# Designing a minibinder against GrpE

The target is GrpE from Clostridia, possibly a single domain of the protein.

Target sequence: MDIIGKWKVKELGLMQLGDMSMKMFTPAEIENLEDNEDYLQFVSSIYNFSNDGKLDILLEVPKELLEKAKKEGLEVKDNVVIIESTDWKEENGEYFYNTHIEGETLGEKVSPYNKINVDGDCLIMDMLFCKIILERA

The site spans strands, loops and a helical stretch, mixing hydrophobic side chains with several acidic ones. The binder is a helical protein of 67 residues.

Starting binder: MSEFGKFLEAAVRLAKSSGFFARFDFKVFVSTLNDDEKKELISALRDAVKSGELSESDFRDALKKIR

Predicted structure:
């Protein structure tokens, strides 16, 4: 699978505390949740993998918000705000992305890179408390 | 250590991080907590500030997400 290009959120998994299960939501289902503003931003984001090793998190915004984004110091390209840039890499036929989450376990540093799992035509990013399933935009 | 204690440790690591993934992951964790569990998280974050693991700025940002 070629990872290069733009990917959108197909499903967002949110951890259910207590049994550590994930409840999966489509973007349409997220729209129906109470207090969903931050979740809506996340499910509306585009993941752009570039062949130079950049992974950009993009958000398409209404035209009237582009100037506000620029004033706040965000990088804007066309109608799209770059919320964050990180990196990705390929090692031994597997893909990884940089979470920038630092830490140590048992005196050893934990790598901030998480594996990107491939499931058919989808990418899966498992995080500590949530799961993101991506499909071609 | 308890499972919740492990989650609190993970949340402190997320609070130290400023990236898109860490911020969202932290918010999801907080959304699962009742008021008593939020107090435990605030206490863990405060302890991390005292130990030097967490900056005062990151602590204040984390408090905004909890409250």
């Amino acid at each position: 699978m070629d990872i290069i290009g733009k990917w959108k959120v197909k499903e967002l998994g949110l951890m259910q505390l207590g049994d550590m299960s994930m409840k999966m939501f489509t973007p349409a289902e997220i729209e129906n949740l109470e207090d969903n503003e931050d979740y809506l931003q996340f499910v509306s984001s585009i993941y752009n993998f570039s062949n130079d090793g950049k992974l950009d998190i993009l958000l398409e915004v209404p035209k009237e918000l582009l100037e506000k984004a620029k004033k706040e110091g965000l990088e804007v390209k066309d109608n799209v705000v770059i919320i964050e840039s990180t990196d990705w890499k390929e090692e031994n036929g597997e893909y990884f992305y940089n979470t920038h989450i630092e830490g140590e376990t048992l005196g050893e540093k934990v790598s901030p890179y998480n594996k990107i799992n491939v499931d058919g035509d989808c990418l899966i990013m498992d995080m500590l408390f949530c799961k993101i399933i991506l499909e071609r935009a | 250590m308890s499972e919740f204690g492990k989650f609190l440790e993970a949340a402190v690591r997320l609070a130290k991080s400023s990236g898109f993934f860490a911020r969202f992951d932290f918010k999801v964790f907080v959304s699962t907590l009742n008021d008593d569990e939020k107090k435990e998280l605030i206490s863990a974050l405060r302890d991390a500030v005292k130990s030097g693991e967490l900056s005062e700025s990151d602590f204040r940002d984390a408090l905004k997400k909890i409250r």

All structures and binding effects here are computed rather than measured, so they may be mistaken. Substitutions are always in the binder, and each variant is compared with the baseline, the best design so far.

## S31D and E37L

Q: How do S31D and E37L look for binding?

A: Promising: predicted binding improves, and this becomes the baseline. Asp31 keeps serine's hydrogen bond to target Tyr39, perhaps strengthening it through its charge. Position 37 only grazes target Leu17 either way, and neither substitution can be credited alone.

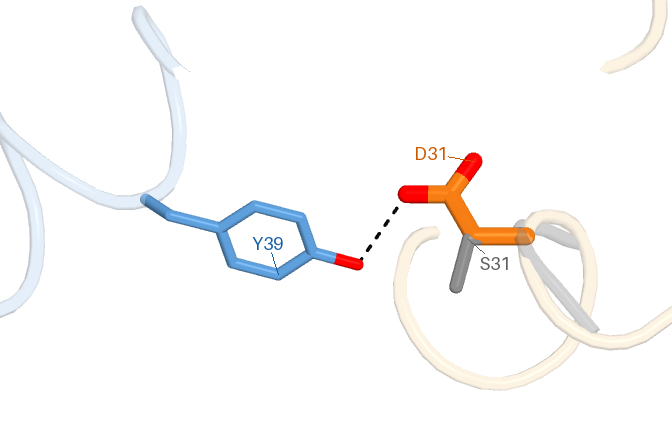
S31D beside target Tyr39, with the old side chain gray, the new one orange and target residues blue. Throughout, dashed lines are the polar contacts of just the one model drawn; some don't hold up in repeat predictions, and the text doesn't count them.

## F24L and V28A

Q: Were the binder to carry F24L and V28A, how would it fare?

A: Likely on par with the baseline, which stays. Leu24 trades target Leu12 for Met127 and Ile132, while the shorter Ala28 loses target Leu14. Gains and losses may cancel.

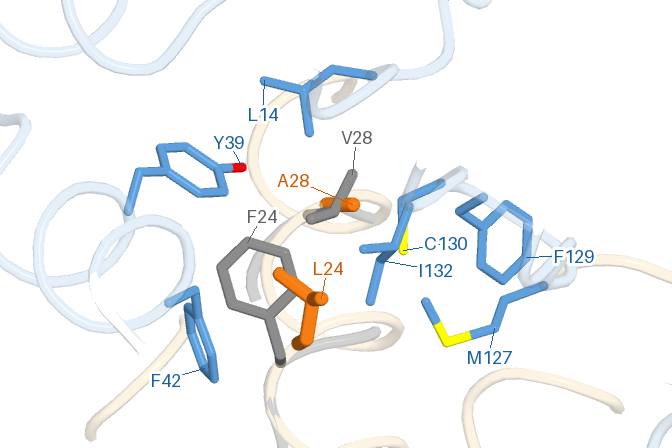
F24L and V28A among target Leu14, Met127 and Ile132.

## F20V, F24A, K27V and F29L

Q: What verdict describes the predicted effect of F20V, F24A, K27V and F29L?

A: Decline. Val20 loses target Phe42, Ala24 retains only that ring as a partner, and Val27 cannot form the salt bridge to target Asp38. The smaller side chains probably leave the hydrophobic surface underfilled.

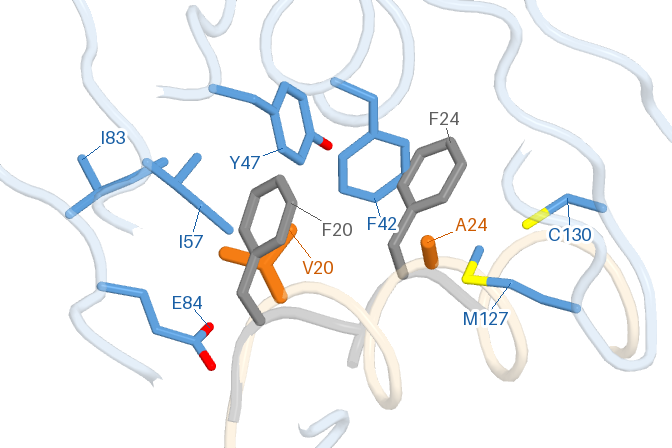
F20V and F24A with target Phe42, Ile57 and Cys130.

## R13Q and V28M

Q: With R13Q and V28M swapped in, does the binder hold on differently?

A: Yes, its predicted hold is far weaker. Gln13 only brushes target Glu102 and Gly103, where arginine rested, and Met28 exchanges target Phe129 for Tyr39. Either change could be responsible.

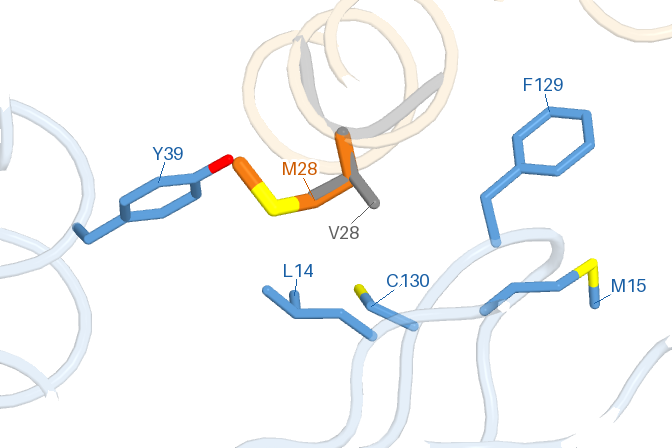
V28M near target Leu14, Tyr39 and Phe129.

## S17F and F29T

Q: Following S17F and F29T, how does the binder compare with the baseline?

A: It is predicted to bind far worse. Phe17 lies against target Ile101 and Glu102 but lacks the hydroxyl that bonded to the latter's backbone. Thr29 still meets target Phe129, presumably with less nonpolar surface.

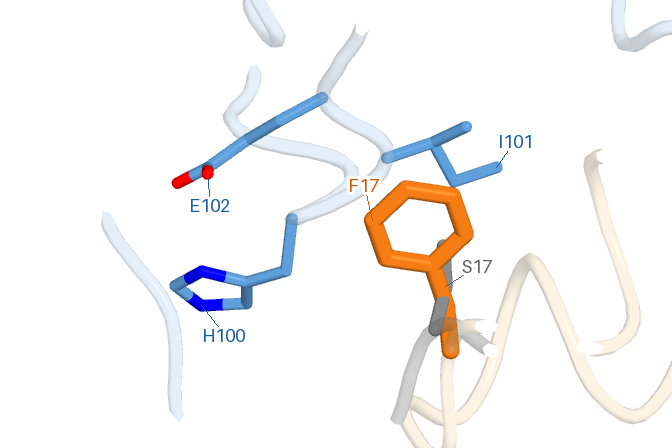
S17F beside target His100, Ile101 and Glu102.

## F21W and F29I

Q: Do F21W and F29I make this a better binder?

A: No, a worse one, by prediction. Trp21 hydrogen-bonds to target Tyr47 and reaches further across the strands, while Ile29 keeps target Phe129. Binder Val28 loses target Cys130, but the contacts do not clearly explain the decline.

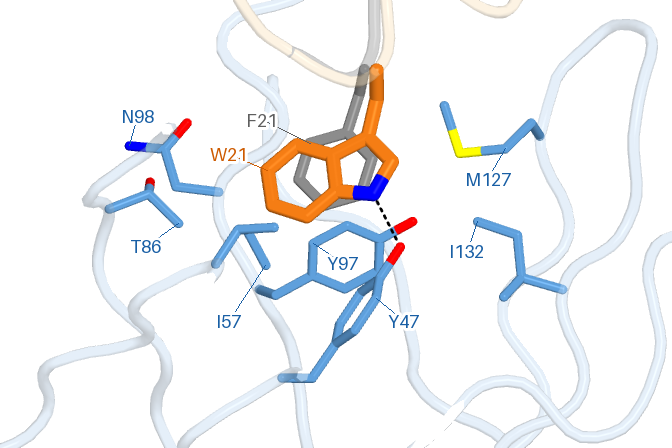
F21W among target Tyr47, Tyr97 and Met127.

## F21L, A22V, K27H and F29Y

Q: How do F21L, A22V, K27H and F29Y look for binding?

A: Very poor; predicted binding deteriorates sharply. Leu21 gains other partners but leaves target Met127, and His27 loses the salt bridge to target Asp38. Val22 and Tyr29 keep the old contacts, though that does not clear them.

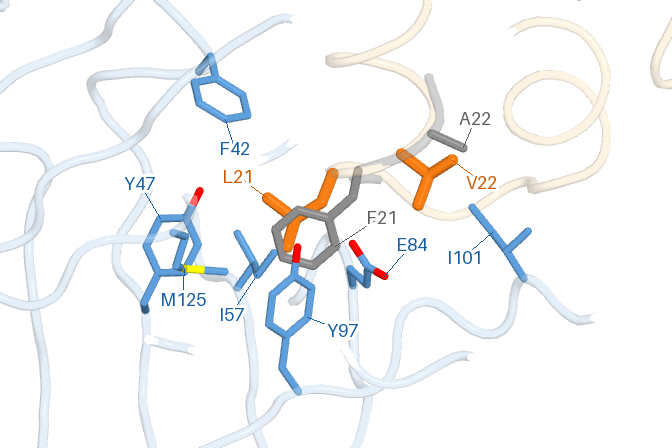
F21L and A22V with target Tyr47, Tyr97 and Ile101.

## F20G and K27R

Q: Were the binder to carry F20G and K27R, how would it fare?

A: Likely level with the baseline, so neither is kept. Gly20 gives up the ring's packing but preserves the backbone hydrogen bond to target Glu84. Compensation may come from Arg27, which adds a salt bridge to target Asp35, and binder Phe21, which picks up target Phe42 and Ile57.

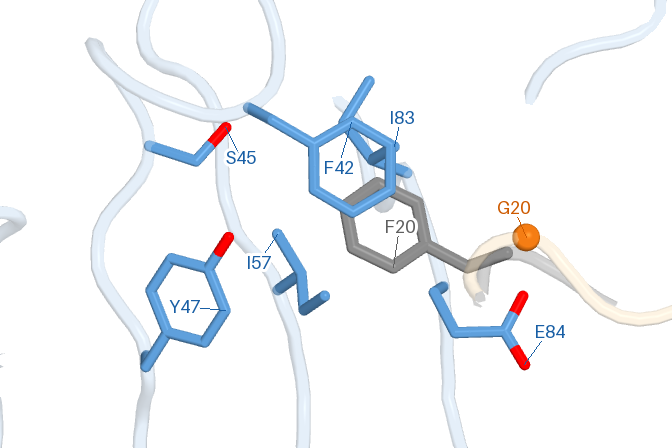
F20G near target Phe42, Ile57 and Glu84.

## F7M and R13M

Q: What is the expected consequence of F7M and R13M?

A: Improvement. Both enter the baseline. Met7 keeps the ring's partners, target Met15, Leu17, Met20 and Phe129, while Met13 adds target Ile101. Flexible, nonpolar methionine plausibly suits both patches, though the two effects cannot be separated.

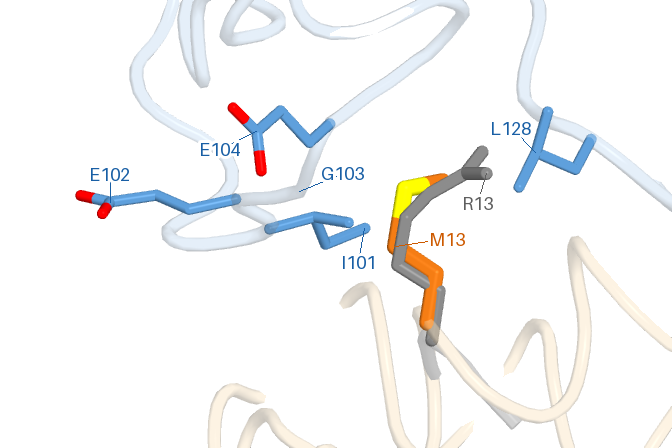
R13M beside target Ile101, Glu102 and Gly103.

## E3L, A10E, F24L and D58N

Q: If we swap in E3L, A10E, F24L and D58N, does the hold change?

A: Yes, it is predicted to tighten, and all four carry forward. Leu3 now reaches target Met20, Glu10 adds target Leu128, and Leu24 again trades target Leu12 for Met127 and Ile132. Position 58 makes no lasting contact. Broader hydrophobic coverage may explain the joint gain.

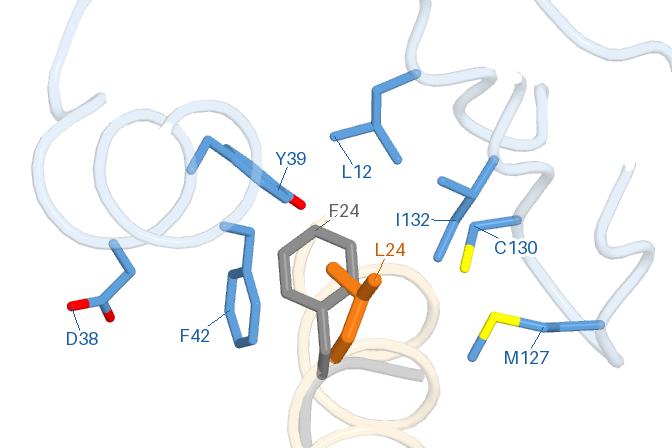
F24L among target Leu12, Met127 and Ile132.

## F21L, R23Y, L24M and F29W

Q: Following F21L, R23Y, L24M and F29W, how does binding compare?

A: It is computed to be much worse. Met24 loses target Met127, Cys130 and Ile132, and position 21 loses its aromatic ring. These changes may outweigh Tyr23's new hydrogen bond to target Asp38 and Trp29's contact with target Met15.

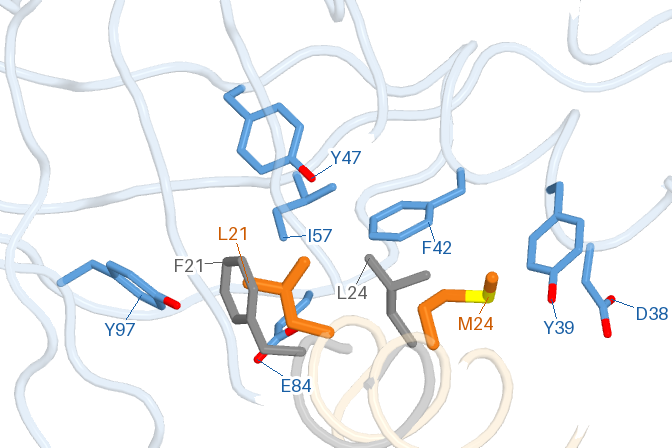
F21L and L24M with target Asp38, Phe42 and Tyr47.

## E9L and E10N

Q: Do E9L and E10N make a better binder?

A: No, predicted binding is about the same, and the baseline stands. Position 9 still has no steady partner. Asn10 touches target Leu128 and Phe129 as glutamate did, suggesting that charge matters little there.

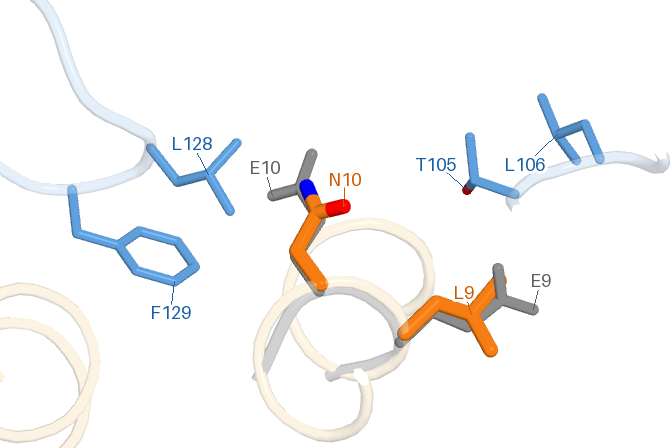
E9L and E10N with target Leu128 and Phe129.

## F20K, K27R, V28A and F29L

Q: How do F20K, K27R, V28A and F29L look for binding?

A: Poor; modelled binding weakens. Lys20 loses target Ser45, Tyr47 and Ile57, and Ala28 loses target Leu14 and Tyr39. Since an earlier variant tolerates glycine at 20, placing a charge in this hydrophobic patch may matter more than removing the ring.

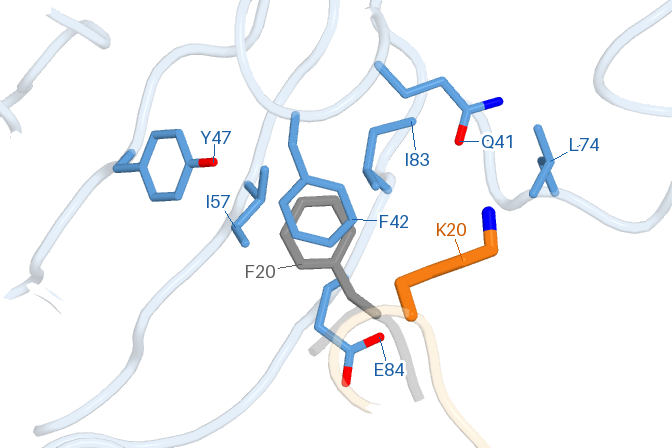
F20K near target Phe42, Tyr47 and Ile57.

## L3R and K27R

Q: Were the binder to carry L3R and K27R, how would it fare?

A: Likely much like the baseline, which remains. Arg3 still touches target Met20. Arg27 keeps the salt bridge to target Asp38 and adds a hydrogen bond to the backbone of target Asp35, without evident net benefit.

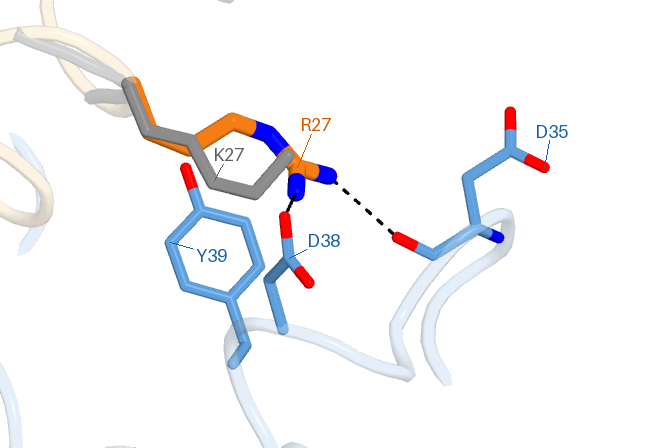
K27R beside target Asp35, Asp38 and Tyr39.

## M7L and L24Y

Q: Which word sums up the predicted effect of M7L and L24Y?

A: Decline. Leu7 no longer reaches target Met15 or Leu17. Tyr24 contacts target Asp38 and Phe42 but leaves the pocket around target Met127 and Ile132, which may not accommodate its hydroxyl.

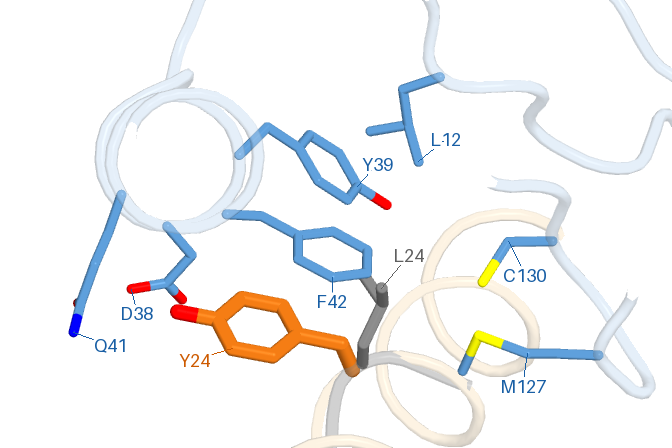
L24Y with target Asp38, Phe42 and Met127.

## E9D, L24F, D25A and L37F

Q: With E9D, L24F, D25A and L37F swapped in, is the hold any different?

A: Yes, it is expected to loosen. Ala25 cannot make aspartate's hydrogen bonds to the backbone of target Leu128, Phe129 and Cys130. That seems the likeliest cause, since Phe24 retains leucine's partners, Phe37 settles against target Leu17, and Asp9 makes no steady contact.

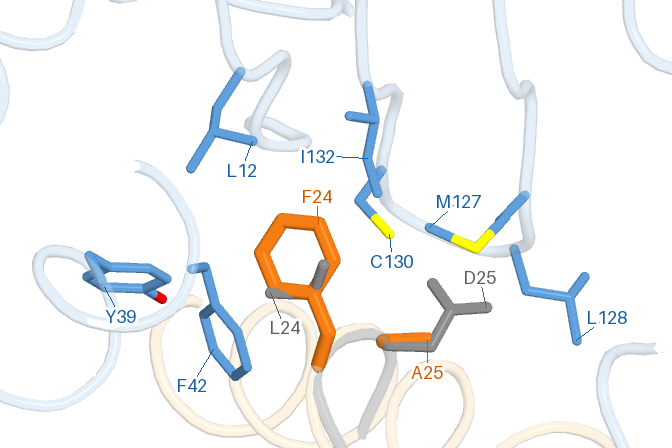
L24F and D25A near target Met127, Leu128 and Cys130.

## M13N and D31V

Q: Following M13N and D31V, how does the binder compare?

A: It binds far worse in the prediction. Asn13 bonds to the backbone of target Glu102 but gives up packing against target Ile101. Val31 cannot hydrogen-bond to target Tyr39. Both losses may contribute.

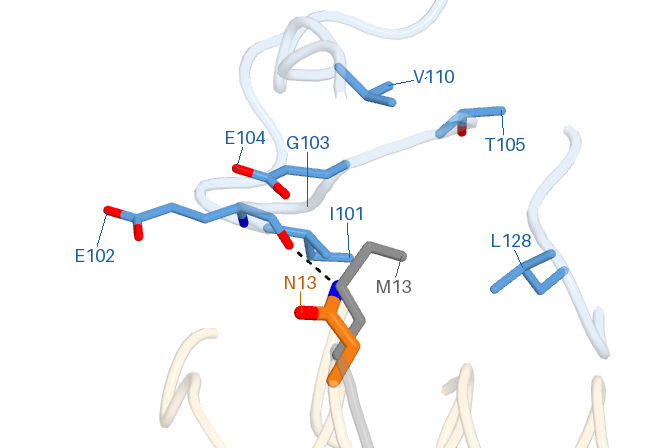
M13N beside target Ile101 and Glu102.

## S17H and F20Y

Q: Do S17H and F20Y improve the binder?

A: No, it is predicted to be comparable, and neither is kept. His17 moves a hydrogen bond from target His100 to Glu102. Tyr20 adds hydrogen bonds to target Phe42, Ser45 and Tyr47, which may only repay the cost of shedding water.

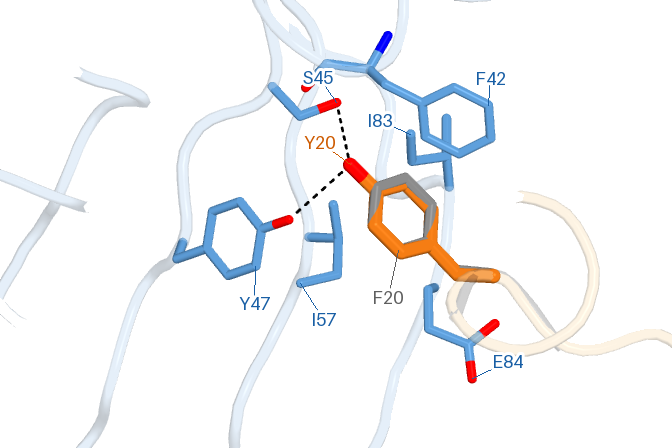
F20Y among target Phe42, Ser45 and Tyr47.

## G19H and V28M

Q: How do G19H and V28M look for binding?

A: Very poor; predicted binding falls steeply. His19 gains a hydrogen bond to target Glu84, but Met28 again loses target Phe129. Both V28M variants fare badly, suggesting that methionine fits poorly, although replacing a flexible loop glycine could also hurt.

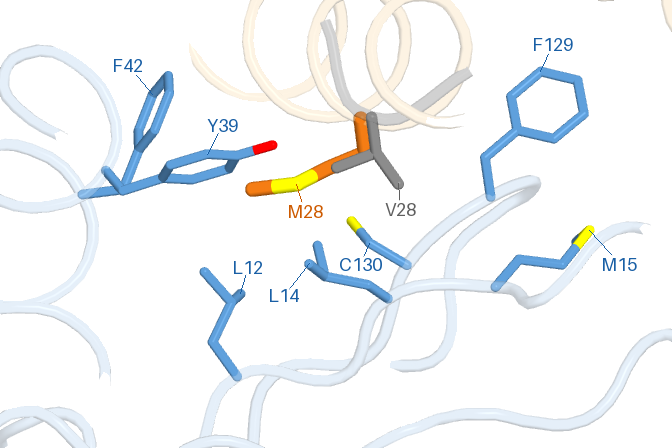
V28M near target Leu12, Leu14 and Phe129.

## The design with E3L, F7M, A10E, R13M, F24L, S31D, E37L and D58N

The best design overall carries these substitutions and is predicted to bind far better than the starting binder.

Final binder: MSLFGKMLEEAVMLAKSSGFFARLDFKVFVDTLNDDLKKELISALRDAVKSGELSESNFRDALKKIR

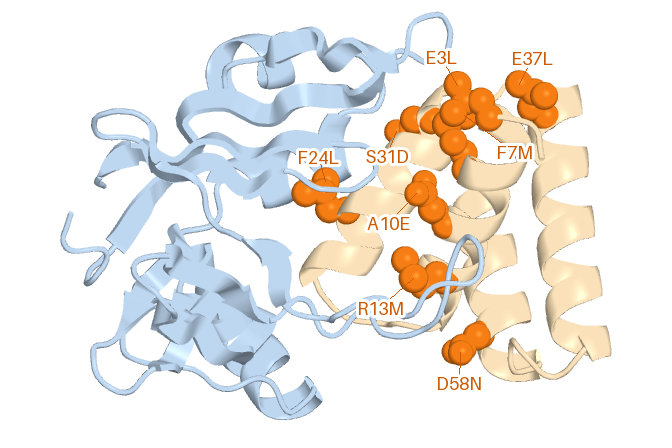
The final complex, with the target pale blue, the binder pale orange and substituted side chains as orange spheres.

## What this target wants from a binder

The predictions favor a hydrophobic face on the binder's second helix: phenylalanine at 21 against target Tyr47 and Tyr97, leucine or phenylalanine at 24 near target Phe42 and Cys130, and compact valine at 28 with phenylalanine at 29 against target Phe129. Position 20 appears more tolerant. On the first helix, they favor methionines at 7 and 13, reaching target Met20 and Ile101 respectively.

Around this core, they favor keeping the polar anchors: Asp25 on the target's Leu128 to Cys130 backbone, lysine or arginine at 27 facing target Asp38, Asp31 bonded to target Tyr39, and a hydrogen-bonding side chain at 17.

They disfavor methionine at 28, tyrosine at 24, replacing binder Phe21 or Phe29, and stripping those anchors. Because every variant combines substitutions, these preferences are inferences, and extra contacts alone do not ensure better predicted binding.